User: The target is an acyl-CoA dehydrogenase/oxidase C-terminal domain-containing protein from Halieaceae.

Target sequence: MRLIALAAEAVGIMGVLNAKTLEYTKTREQFGVAIGSYQALQHRMVDTMMAYEQSKSLLFKALCEYKQDPAMAAETVHALKVLIDRNGKHVFGEAIQMHGGMGMTDELDIGHYAKRLMMINTTFGDANYHRNRFIETAYAA

Starting binder: SLKEEVEKLIEDFSPEQKEYFSRVANQILEVLGESGPKFSDEDLLEIFEHLVEATREVFKELNS

Predicted structure:
Amino acid sequence: MRLIALAAEAVGIMGVLNAKTLEYTKTREQFGVAIGSYQALQHRMVDTMMAYEQSKSLLFKALCEYKQDPAMAAETVHALKVLIDRNGKHVFGEAIQMHGGMGMTDELDIGHYAKRLMMINTTFGDANYHRNRFIETAYAA
Amino acid sequence: SLKEEVEKLIEDFSPEQKEYFSRVANQILEVLGESGPKFSDEDLLEIFEHLVEATREVFKELNS
Repeated sequence: MRLIALAAEAVGIMGVLNAKTLEYTKTREQFGVAIGSYQALQHRMVDTMMAYEQSKSLLFKALCEYKQDPAMAAETVHALKVLIDRNGKHVFGEAIQMHGGMGMTDELDIGHYAKRLMMINTTFGDANYHRNRFIETAYAA
Repeated sequence: SLKEEVEKLIEDFSPEQKEYFSRVANQILEVLGESGPKFSDEDLLEIFEHLVEATREVFKELNS
């Protein structure tokens, strides 16, 4: 359950980032952004929304499986961890870039969400996965 | 009720903490809400208890 709760948090954060980014881009359109820029920005927003929807669907599947039988959800939770690492980085990167980059003024508004998502991805993916995998290989061999 | 238990958990949150928690929690509920009562209040509370701790950690780093 702890890993599913962490995944649920990550998906929730992706949703918040997409919503805040969409709101921000509407402000930019009100100030006369070029039509070509507008179309490219809308295409990128669709991509981040699709990444969020994909992650949301897999989370829902994992939760439903867990409620039926916790052991049943294990494979889906593993797939969810991989998906959230990839889709989380995509959503995070687009949110920062559309808000003007890492050093821009909206660090206070989206910064809490973005920093937490990056921390979650680190916990799921590289360090903890590789550490546990290495220990198991060395010990069980 | 779930609402009453969650409000008790975040009773001492600052306005900024409540906003952060609320926005993330609402997105999690969007994932779960299309199906009606598929998940018990206990299932959801476990997720929200995690989110309470996550919210404290986020603001501890920025405000300490």

Advisor: All structures and binding effects here are computed predictions, not measurements.

User: Round 1 changes the binder by Y20N+Q27A+E61A. In helix 2, Y20 rests against the target's H112 and Y113, and Q27 touches its G12, G15 and V16 and hydrogen-bonds to its Y52. Loop residue E61 forms a salt bridge with target K115. This would impair predicted recognition: true?

Advisor: True, predicted recognition is severely impaired, and no reliable pose emerges. Losing an aromatic ring, a hydrogen bond and a salt bridge together may be too much. The start remains the working design, the best so far, on which each round builds.

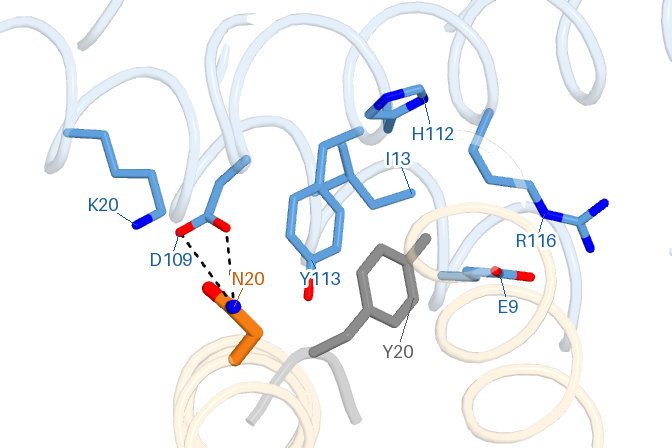
Y20N, with the old side chain gray, the new one orange and target residues, including H112 and Y113, blue. In every panel, a dashed line is a polar contact in that particular model; only those that persist from model to model count as bonds in the text.

User: Round 2 is E19L+F39R+I47A. E19 grazes target Y113, loop residue F39 lies against L63, C64 and K67, and I47 in helix 3 meets M1 and A5. Is predicted binding tighter or looser?

Advisor: Far looser, by prediction, with no dependable placement. Arginine may suit the greasy, lysine-flanked patch poorly, while alanine offers less packing surface.

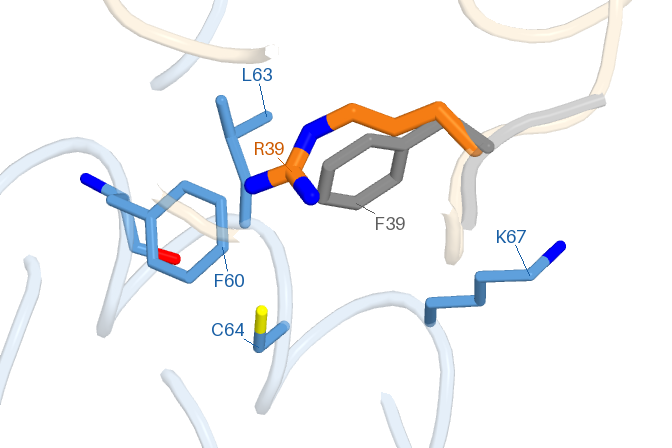
F39R laid onto the earlier pose, near target L63, C64 and K67.

User: Would V24A+Q27E+P37A+K38S disrupt modelled binding? V24 touches target G12, I13 and Y113, and Q27 bonds to Y52. In the loop, P37 has no stable partner and K38 brushes K67.

Advisor: Yes, modelled binding is badly disrupted, and the pose is uncertain. Shrinking V24 and putting a charge against a largely nonpolar surface are plausible causes.

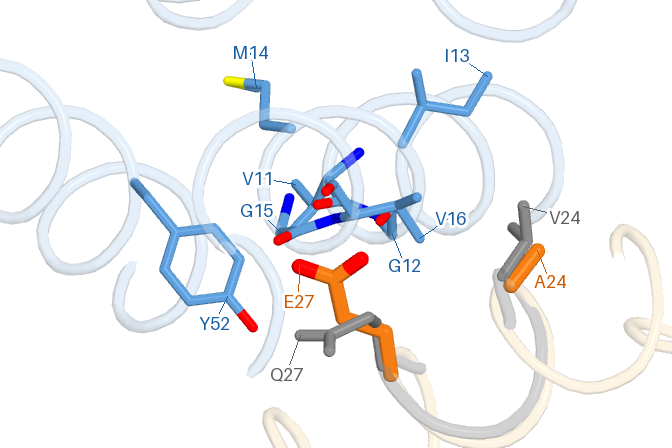
Q27E and V24A laid onto the earlier pose, near target G12, I13, V16 and Y52.

User: Round 4 is Y20D+V31A+F39T+D43F. Y20 meets target H112 and Y113; V31 meets K56, L59 and F60; F39 meets L63, C64 and K67; and D43 pairs with K67. Is computed recognition impaired?

Advisor: Yes, it is predicted to be far weaker, without a credible pose. Hydrophobic surface shrinks at several sites and a charge pair disappears, so no single change can be blamed.

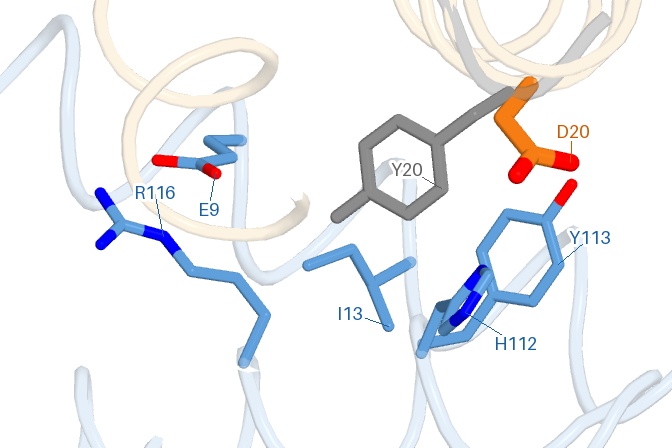
Y20D laid onto the earlier pose, near target H112 and Y113.

User: Is Y20I+S40L+E57V predicted to bind more tightly or more loosely? Y20 sits against target H112 and Y113, while S40 only skims K67, and E57 skims R116 and M119.

Advisor: Much more loosely in the prediction, which settles on no pose. Y20 has the most substantial contacts of these, suggesting that branched isoleucine cannot replace its flat ring.

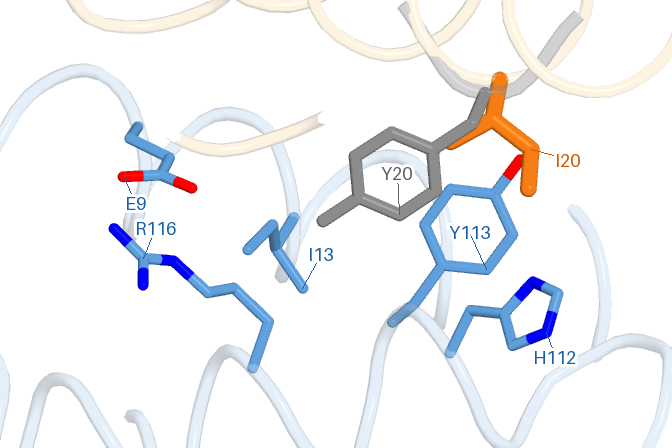
Y20I laid onto the earlier pose, near target I13, H112 and Y113.

User: Is Q27L+E30T+V31D expected to disrupt binding? Q27 hydrogen-bonds to target Y52, E30 grazes it, and V31 contacts K56, L59 and F60.

Advisor: Yes, computed binding falls sharply. L27 keeps target G12, G15 and V16 but cannot bond to Y52, and T30 has no steady partner. D31 bonds to Y52 but gives up the valine's packing, probably a poor trade beside a hydrophobic patch.

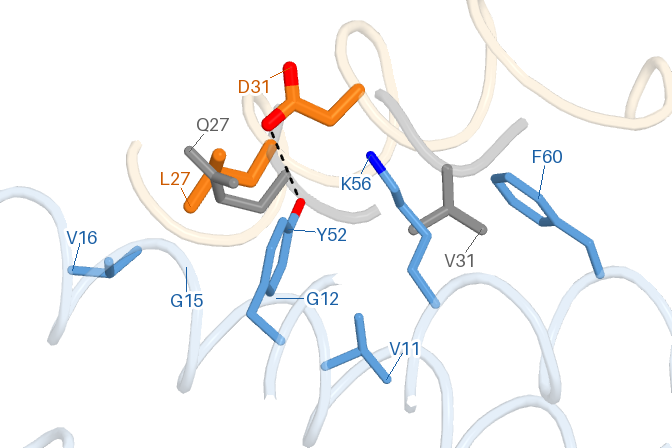
Q27L and V31D near target G12, V16, Y52, K56 and F60.

User: Round 7 is L32M+F39Y+I47F. L32 brushes target L63, F39 touches L63, C64 and K67, and I47 touches M1 and A5. Modelled recognition would suffer: true?

Advisor: Not true; predicted recognition stays about level. M32 settles against target L63, Y39 hydrogen-bonds to that residue's backbone, and F47 meets I4 and A5. The salt bridges from binder D43 and E61 vanish, perhaps offsetting those gains. The working design stays unchanged.

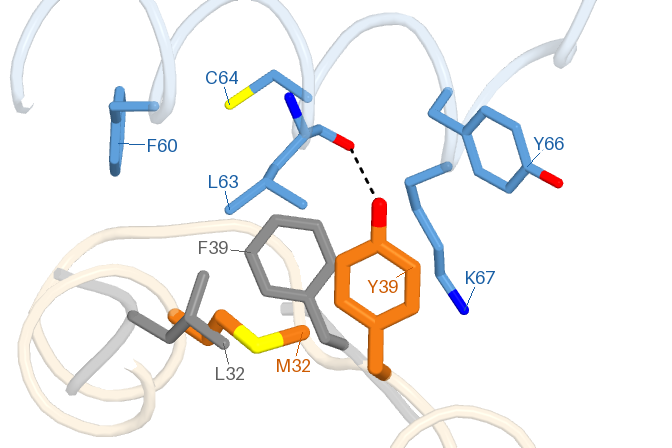
F39Y and L32M near target L63, C64 and K67.

User: Round 8 is I28T+V31L+P37A. I28 touches target A8, V31 touches K56, L59 and F60, and P37 has no lasting contact. Is computed binding tighter or looser?

Advisor: Tighter, as modelled, and this becomes the working design. T28 keeps target A8, L31 additionally reaches V11, and A37 lies against L63, C64 and K67. Binder E34 and S35 gain contacts with target F60 and L63, respectively, though residues 23, 24 and 27 lose some. Leucine may fill its site better and alanine may let the loop settle, but neither is tested alone.

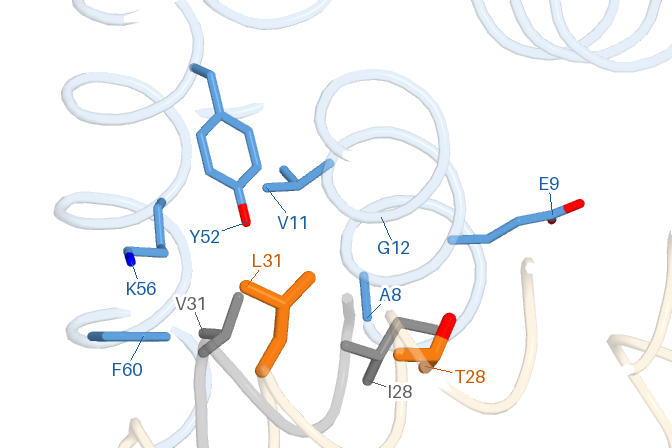
V31L and I28T near target A8, V11, K56 and F60.

User: Would S35A+H50V+V58T+F59I disrupt predicted binding? S35 touches target F60 and L63. In helix 3, H50 touches A5 and L6 and hydrogen-bonds to E9, V58 contacts H112, R116 and K115, and F59 meets H112.

Advisor: Yes, a large loss is predicted, with no trustworthy pose. Valine cannot make the histidine's hydrogen bond, and losing the F59 ring may add to the cost.

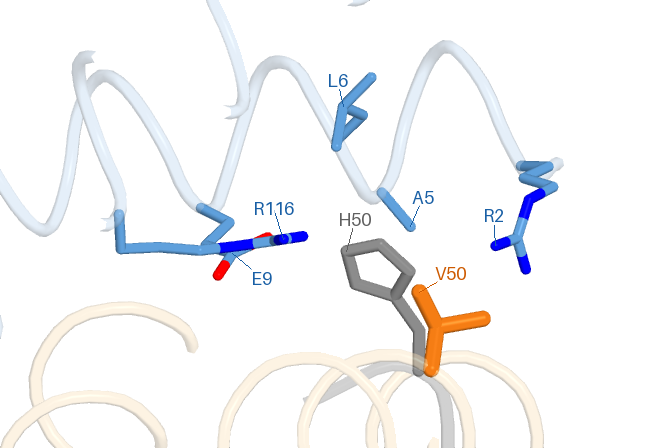
H50V laid onto the earlier pose, near target A5, L6 and E9.

User: Round 10 is R23V+V24K+Q27L+T28W. R23 touches target Y113 and the like-charged K20, V24 touches I13 and Y113, Q27 touches G12 and V16, and T28 touches A8. Predicted recognition would be impaired: true?

Advisor: True, heavily so in the model, and the placement is unresolved. Lysine at a nonpolar site and tryptophan facing the target's helix at close range are the likeliest problems.

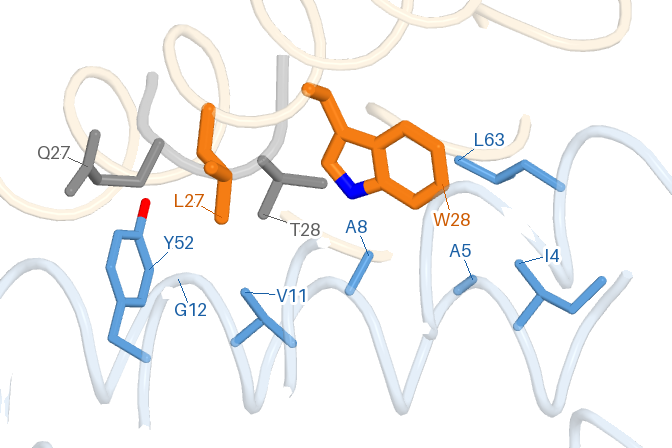
Q27L and T28W near target A8, V11 and G12.

User: With E16Q+L31F+A37L, is modelled binding tighter or looser? E16 grazes target L108; L31 contacts V11, K56, L59 and F60; and A37 contacts L63, C64 and K67.

Advisor: It is expected to be far looser. Q16 has no steady partner, F31 adds target A8, and L37 keeps the same neighbors. However, binder T28, L32 and E34 lose packing, so the bulkier side chains may prop the surfaces apart.

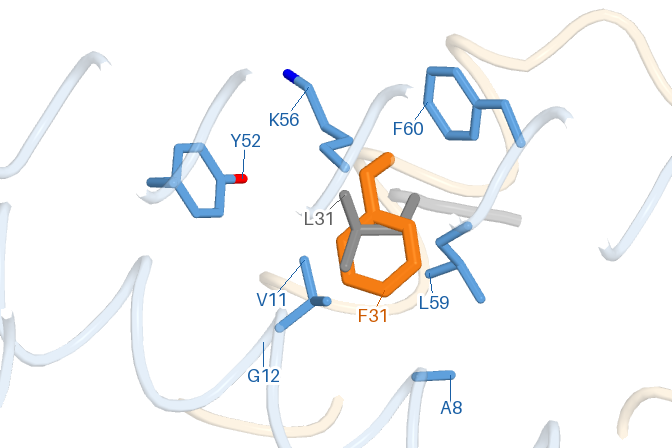
L31F near target A8, V11, L59 and F60.

User: Would Y20W+R23W+E34W+H50M disrupt computed binding? Y20 and R23 both touch target Y113, E34 pairs with K56 and touches F60, and H50 bonds to E9.

Advisor: Yes, predicted binding drops steeply, leaving no convincing pose. The tryptophans may crowd the interface, and the polar links to target K56 and E9 are forfeited.

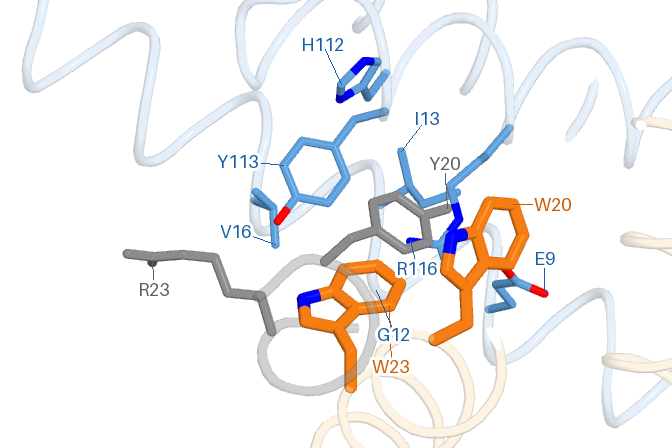
R23W and Y20W near target V16, H112 and Y113.

User: Round 13 is Y20L+E34D+A37K. Y20 meets target H112 and Y113, E34 pairs with K56, and A37 meets L63, C64 and K67. Recognition is expected to weaken: true?

Advisor: True, the prediction is far worse, and the binder sits differently. L20 touches target V46 and M50, D34 pairs with R86, and K37 pairs with E65 and contacts E75 and T76. These new partners probably reflect a poor fit at the original site.

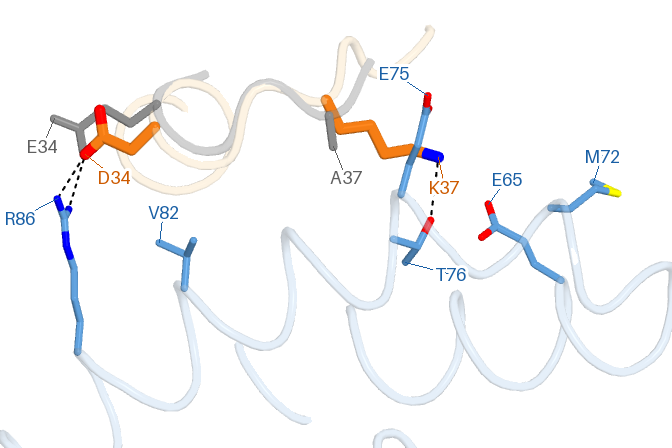
A37K and E34D near target E65, E75, T76 and R86, with the old binder laid onto the new pose.

User: Round 14 is E19R+R23V+L32V+V58T. E19 skims target Y113, R23 touches Y113 and K20, L32 touches L63, and V58 touches H112 and R116 while its backbone bonds to K115. Is the prediction tighter or looser binding?

Advisor: Predicted binding is tighter, making this the working design. V23 rests on target V16 and Y113, T58 keeps the valine's contacts, V32 only brushes L63, and R19 has no stable partner. Relieving repulsion with target K20 may help, though no change is isolated. R23V and V58T both appeared in much poorer variants, so accompanying changes matter.

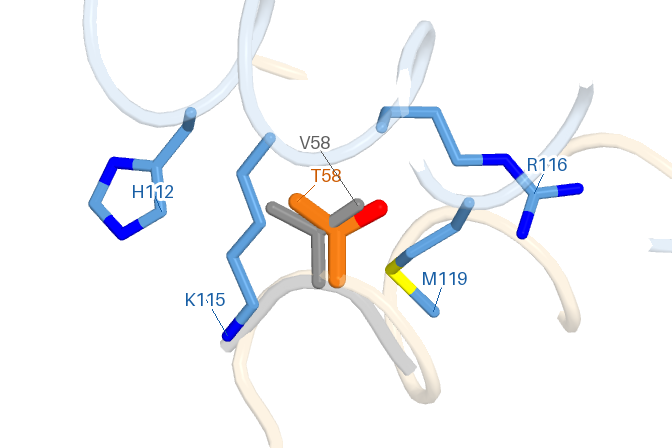
V58T near target H112, K115 and R116.

User: Is E16D+Y20F+L31A+E34D predicted to disrupt binding? E16 grazes target H112; Y20 meets H112 and Y113; L31 meets V11, K56, L59 and F60; and E34 pairs with K56.

Advisor: Yes, computed binding is far weaker, with no clear pose. Alanine probably leaves a hollow, and the shorter aspartate may miss target K56. The role of Y20's hydroxyl remains unknown.

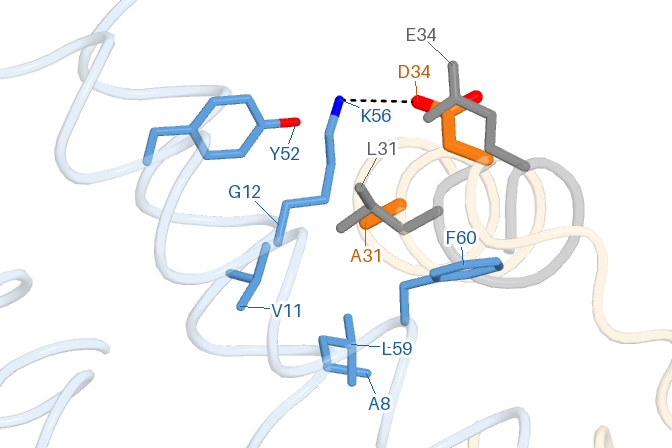
L31A and E34D near target V11, K56, L59 and F60.

User: Round 16 is V24Y+T28Y+E34I+A54W. V24 touches target I13 and Y113, T28 touches A8, E34 pairs with K56, and A54 skims E9 and R116. Computed recognition would be impaired: true?

Advisor: True, predicted recognition suffers greatly, and no pose is well supported. Large rings probably cannot fit where compact residues sat, and isoleucine cannot form the salt bridge.

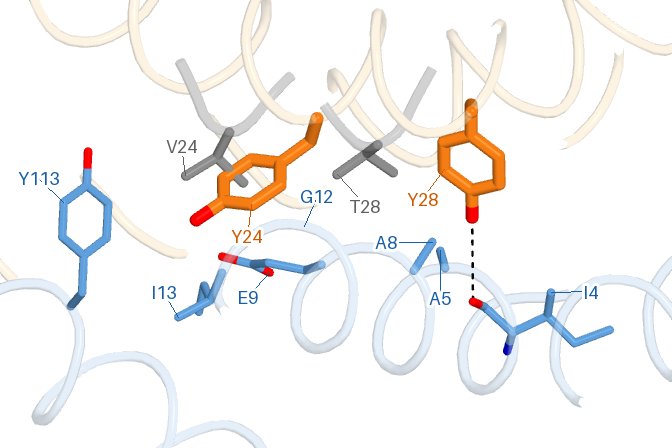
V24Y and T28Y near target A8, I13 and Y113.

User: Does L31I+K38D+F39L+A54G make predicted binding tighter or looser? L31 contacts target V11, K56, L59 and F60, and F39 contacts M1, L63, Y66 and K67. K38 grazes K67, and A54 grazes E9 and R116.

Advisor: Looser, according to the model. I31 gains target Y52 but loses L59 and F60, L39 retains only K67, and D38 and G54 stay marginal. Binder S35 and A37 also lose contacts. Shape seems to matter at 31 and 39, beyond hydrophobicity alone.

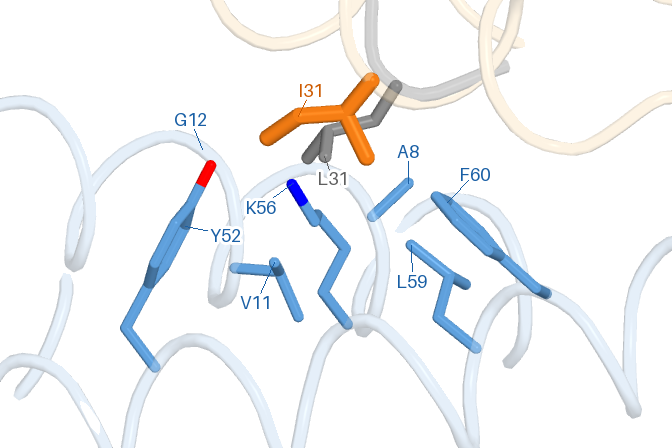
L31I near target V11, Y52, L59 and F60.

User: Which design is best overall?

Advisor: The round 14 design, carrying I28T+V31L+P37A and E19R+R23V+L32V+V58T. It is predicted to bind far better than the start, with a confident interface.

Final binder: SLKEEVEKLIEDFSPEQKRYFSVVANQTLELVGESGAKFSDEDLLEIFEHLVEATRETFKELNS

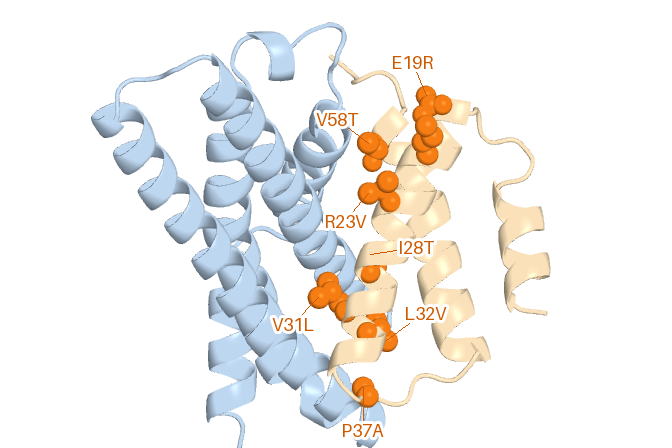
The final complex, with the target pale blue, the binder pale orange and side chains that differ from the start as orange spheres.

User: What does this target want from a binder?

Advisor: The predictions favor a close-fitting, largely nonpolar helix 2: tyrosine at 20 against target H112 and Y113, compact residues at 23, 24 and 28, and leucine at 31 against V11, L59 and F60. In the loop, they favor a small residue at 37 and an aromatic at 39, near target L63 and K67. In helix 3, valine or threonine at 58 and phenylalanine at 59 cover target H112.

The favored design also keeps Q27 and pairs binder E34 with target K56, D43 with K67, H50 with E9 and E57 with R116.

The predictions disfavor charges at 24, 31, 37 or 39, large rings at 24, 28 or 31, trimming 31 to alanine, and replacing Y20. Since every round combines changes, these preferences remain inferences.